Interviewer: A tyrosine stands out at this site, in a loop near the end of the target's chain. The target is a DUF3617 domain-containing protein from Alphaproteobacteria, possibly just one domain, and the binder is a three-helix miniprotein.

Target: MRPALPAILATVLSTTFPAFAASPEWMAEDCASAAQSFFQEFEARTEMKYEGQRTDGTHAMNGTIYLENSSSDIQCSYDSEGTTMVDFVADGESWPDFAKGGKSPYMD

Starting binder: SLKEVMRKLYWWLRRRGFLASEAKEFLREFKEEFKEAGIEEDEESLERFAERFVEEIEEMLEAQ

Where does that tyrosine fit?

Designer: Target Y106 lies against the binder's first and third helices. The first also meets target F98, while the second covers target F42 and, with the third, the target's N-terminal helix. All structures and binding outcomes here are computed predictions, with no measurements behind them.

Interviewer: With the start as the working design, what does E22F+E33P+E47K do?

Designer: In the second helix, E22 touches target V12 and E33 target R2; in the third, E47 grazes Y106. The result is a predicted loss. F22 and P33 hold no lasting contact, and proline may disrupt the helix.

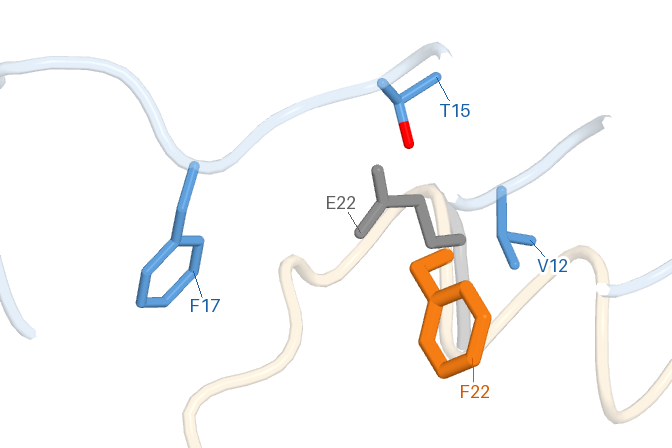
E22F near target V12, T15 and F17, with the old side chain gray, the new one orange and target residues blue. Here and below, any dashes link polar atoms that lie close in one sampled model; the description keeps to bonds found in a majority of the models.

Interviewer: And M60W, in the third helix?

Designer: M60 rests against target L5, P6 and L9. Predicted binding is about unchanged, so the working design stays. Tryptophan gives up those contacts, which suggests they are not essential.

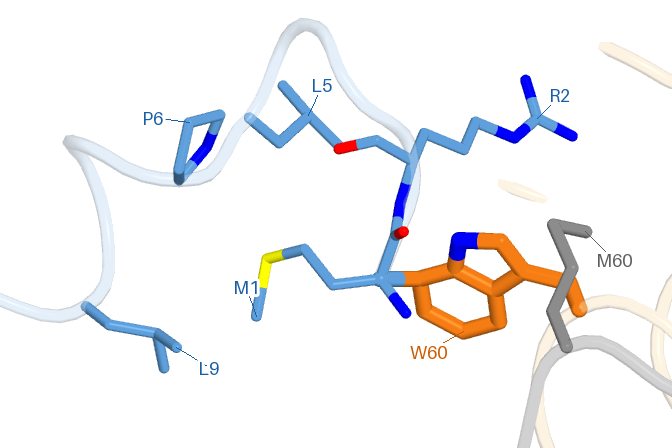
M60W beside target L5, P6 and L9.

Interviewer: How about R7I+E25R+E36R+F53L?

Designer: R7, in the first helix, hydrogen-bonds to the target's F38 backbone and lies against F38 and F98. E25 brushes target I8, E36 pairs with target R2, and F53 touches target L5. A large predicted loss follows, with no reliable placement of the binder. Isoleucine cannot make arginine's hydrogen bond, and R36 might repel R2, but neither is tested alone.

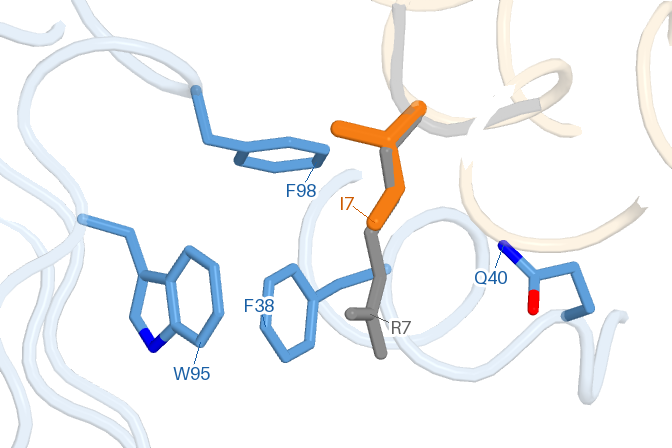
R7I, overlaid on the earlier pose, near target F38 and F98.

Interviewer: What happens with V5I+R7Q+F18V+E36I?

Designer: Besides the R7 and E36 contacts, this involves V5, which grazes target Y106, and loop residue F18, against target L9 and V12. It is a large predicted loss. The binder shifts, Q7 meets target S37 and M107 instead, and the other new residues make no lasting contact. Losing both polar anchors may contribute.

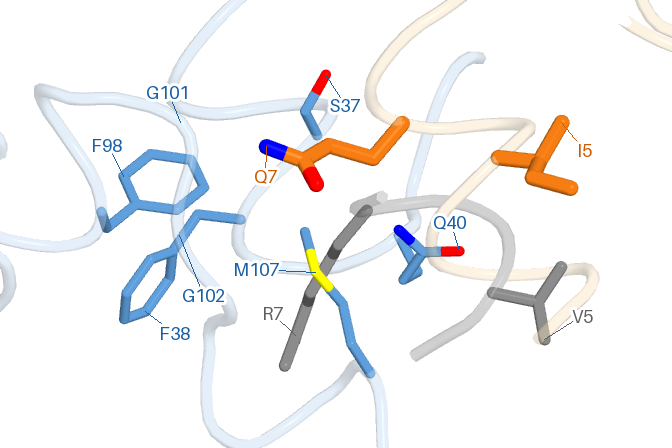
R7Q and V5I, with target S37, F38, F98 and M107.

Interviewer: What about K31R, in the second helix?

Designer: K31 only skims target Q40 and F42. The prediction is essentially level, and lysine stays. Arginine settles against F42, but binder R14 loses its salt bridge to target D30, so the changes may offset each other.

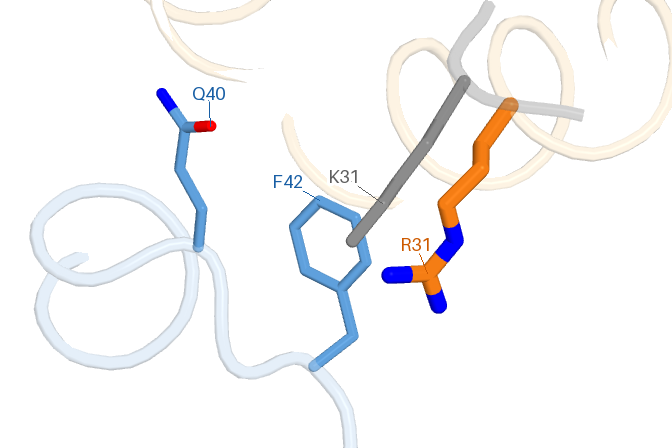
K31R beside target Q40 and F42.

Interviewer: And K8M+L9G+Y10F+Q64M?

Designer: K8 lies against target P105 and Y106, binder L9 grazes Y106, Y10 meets target A34, S37 and F98, and Q64 touches target L13. Together they bring a large predicted loss. No dependable pose emerges, so contacts cannot explain it, though glycine could loosen the first helix.

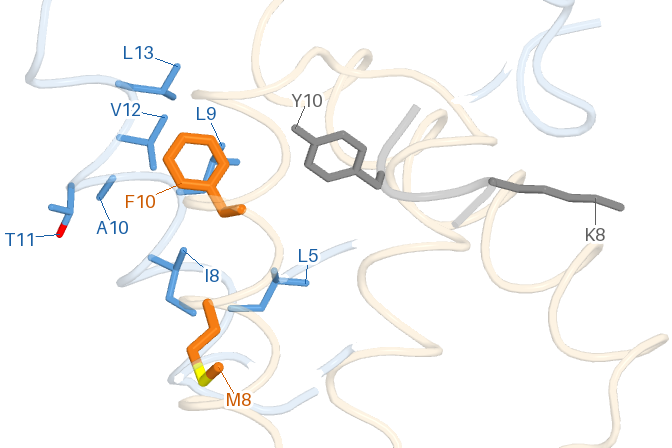
Y10F and K8M, overlaid on the earlier pose, with target L5 and I8 through L13.

Interviewer: What does W11F do, in the first helix?

Designer: W11 hydrogen-bonds to the target's D97 backbone and covers F98 and G102 through S104. This is a predicted gain, and it enters the working design. F11 sits against target D97, F98 and G102 without the hydrogen bond. Perhaps this helix-to-loop turn accommodates the smaller ring more easily.

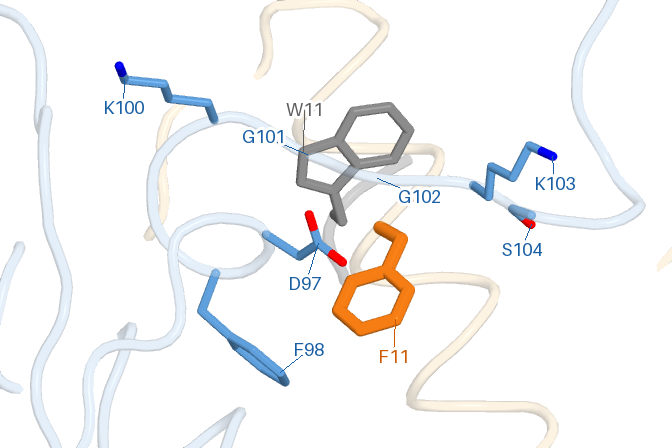
W11F among target D97, F98 and G102.

Interviewer: Then E25L+F26W+E59D?

Designer: Of these, only F26 keeps a contact, with target I8. The variant comes out as a predicted loss. None of the new residues engages the target, and binder M60 leaves target L5. Tryptophan may be too bulky beside that helix.

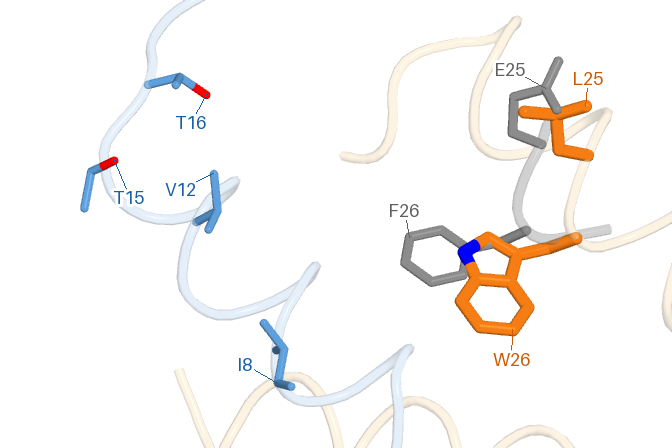
F26W and E25L near target I8 and V12.

Interviewer: How does Y10E+R16K+L19I+E47D fare?

Designer: Y10 lies against target S37 and F98 and bonds to the F98 backbone. R16 is free, L19 touches target W26, and E47 bonds to target Y106. Here there is a predicted loss. E10 bonds to S37 and D47 keeps the Y106 bond, but I19 only brushes W26 and binder R7 leaves F98. Polar bonds may not compensate for losing the ring.

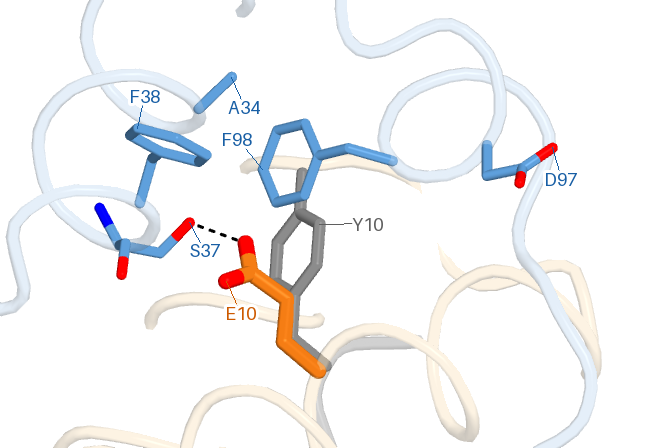
Y10E beside target S37 and F98.

Interviewer: And V5A+L9P+E56I?

Designer: Binder V5 grazes target Y106, binder L9 rests on it, and E56 pairs with target R2 while touching L5. They give a predicted loss. A5 and P9 leave Y106, and I56 keeps only L5. Proline in mid-helix is a plausible cause, as is the missing salt bridge.

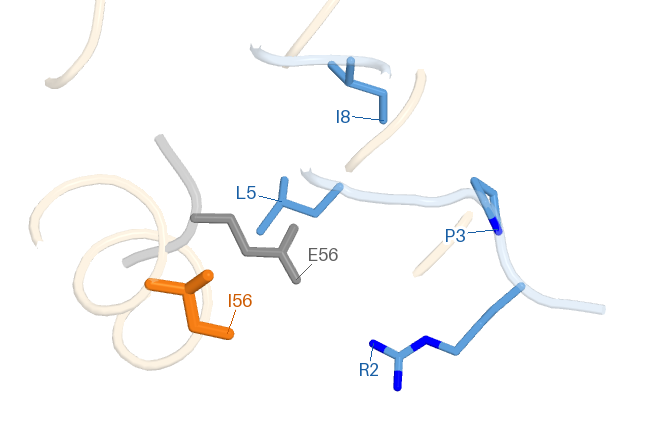
E56I near target R2 and L5.

Interviewer: What of R7L+L9V+F11L+I57S?

Designer: R7 holds the target's F38 backbone, binder L9 meets Y106, F11 meets D97, F98 and G102, and I57 skims target L5. The outcome is a predicted loss. L7 and L11 touch only F98, and V9 loses Y106. The first helix seems less well anchored.

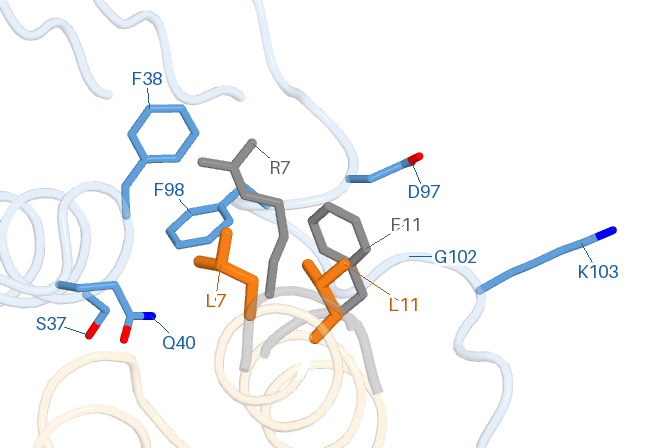
F11L and R7L around target F38, D97 and F98.

Interviewer: How about F11I+R15E+E22Q+A37E?

Designer: F11 has those same partners, R15 touches target M107, E22 brushes target V12, and A37 is free. This brings a predicted gain, and all four carry forward. I11 adds target G101, E15 reaches G101 and bonds to the G102 backbone, and Q22 settles on V12; E37 stays free. A closer fit to the glycine-rich loop may help, though no swap earns the credit alone.

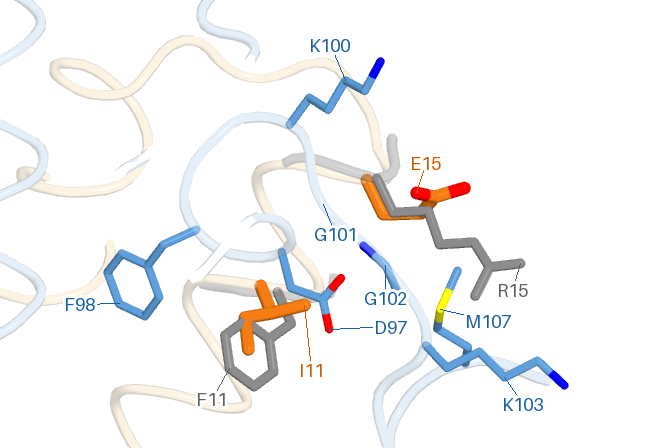
F11I and R15E beside target F98, G101, G102 and M107.

Interviewer: And Y10R+E15N+E47F?

Designer: Y10 lies against target S37 and F98, E15 holds the G102 backbone, and E47 bonds to Y106. Replacing them produces a large predicted loss. The binder's position becomes uncertain, so I can only suspect that too many anchors go at once.

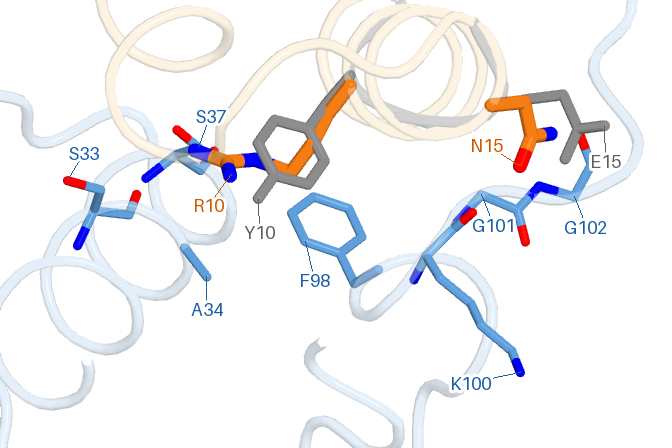
Y10R and E15N, overlaid on the earlier pose, near target S37, F98 and G102.

Interviewer: What happens with E33R+I39V+E51R?

Designer: E33 forms a salt bridge with target R2, loop residue I39 is free, and E51 touches target Y106. It is a predicted gain, and all three join the working design. R51 keeps Y106 and bonds to the target's P105 backbone. R33 touches target L5 but sits near the like-charged R2, which now pairs with binder E29 and E36. Those bridges may offset the repulsion. V39 remains free.

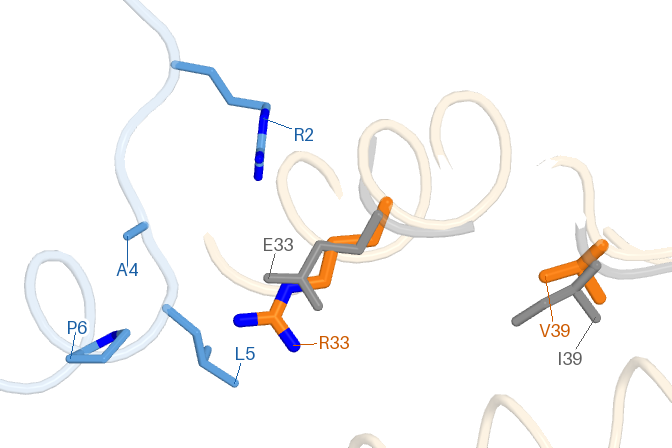
E33R and I39V, with target R2 and L5.

Interviewer: And R28K+E29D+I57F?

Designer: R28 touches target F42 and pairs with E43. E29 pairs with target R2 and lies along A4, L5 and I8, while I57 touches L5. The prediction is a large loss. K28 keeps both partners, but D29 and F57 lose theirs. Aspartate may be too short, and phenylalanine too bulky.

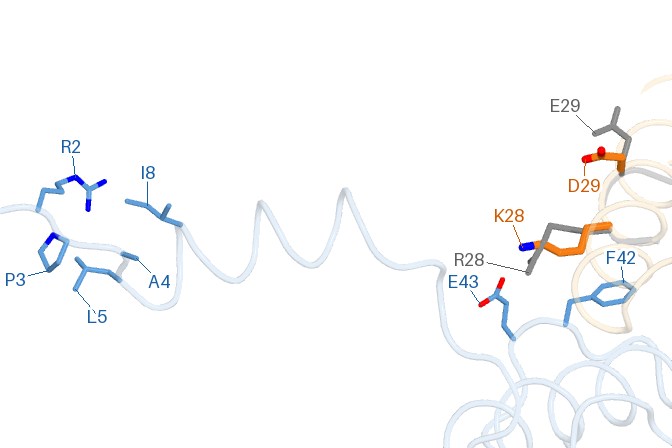
E29D and R28K near target R2, L5, F42 and E43.

Interviewer: What about M6G+I11V+L61Y?

Designer: M6 rests on target Q40 and F42, I11 on the turn from D97 to G102, and L61 on target L9 and L13. A predicted loss results. V11 keeps the same partners, whereas G6 only grazes Q40 and Y61 disengages, making those two the likelier causes.

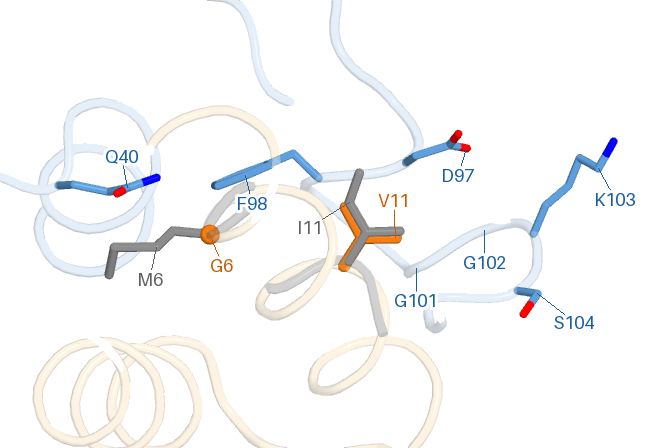
I11V and M6G, with target Q40, F98 and G102.

Interviewer: And L9N+L27A+E29P+Q64R?

Designer: Binder L9 skims target Y106, L27 covers S37 and F42, E29 pairs with R2, and Q64 touches L13. This variant shows a large predicted loss. N9 and R64 make no lasting contact, A27 keeps only F42, and P29 retains target L5 and I8 without the salt bridge. Proline may also bend the second helix.

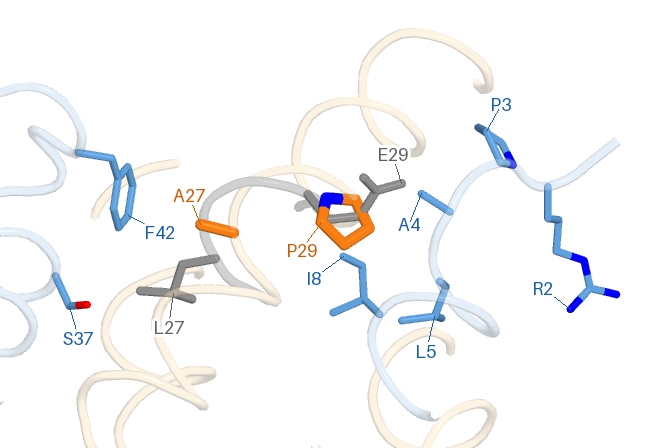
E29P and L27A near target R2, L5, S37 and F42.

Interviewer: Which design comes out best?

Designer: The one carrying W11I+R15E+E22Q+E33R+A37E+I39V+E51R, a large predicted gain over the start, with a confidently modelled interface.

Final binder: SLKEVMRKLYIWLRERGFLASQAKEFLREFKERFKEEGVEEDEESLERFARRFVEEIEEMLEAQ

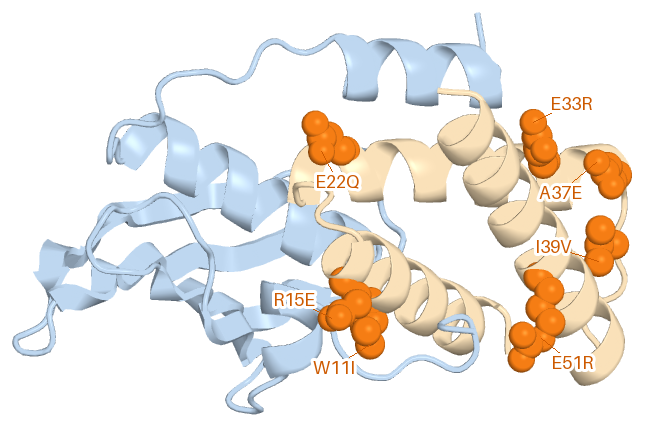
The final complex, with the target pale blue, the binder pale orange and side chains that differ from the start as orange spheres.

Interviewer: So what does this target want from a binder?

Designer: Around target F38 and F98, the predictions favor binder R7 for its backbone hydrogen bond, tyrosine at 10, and a hydrophobic residue smaller than tryptophan at 11, with E15 reaching the glycine-rich loop. Target Y106 is surrounded by binder K8, W12, E47, R51 and V54, which combine nonpolar surface with hydrogen bonds.

Target F42 suits binder M6 and L27, with R28 pairing to target E43. The target's N-terminal helix takes hydrophobic F18, F26, I57 and L61, and its R2 takes glutamates at 29 and 36.

The predictions argue against proline or glycine within the helices, larger rings at 26, 57 or 61, and replacing R7, Y10, E29 or binder L9. Most of that evidence comes from combined swaps, so only the W11F gain is pinned to a single change.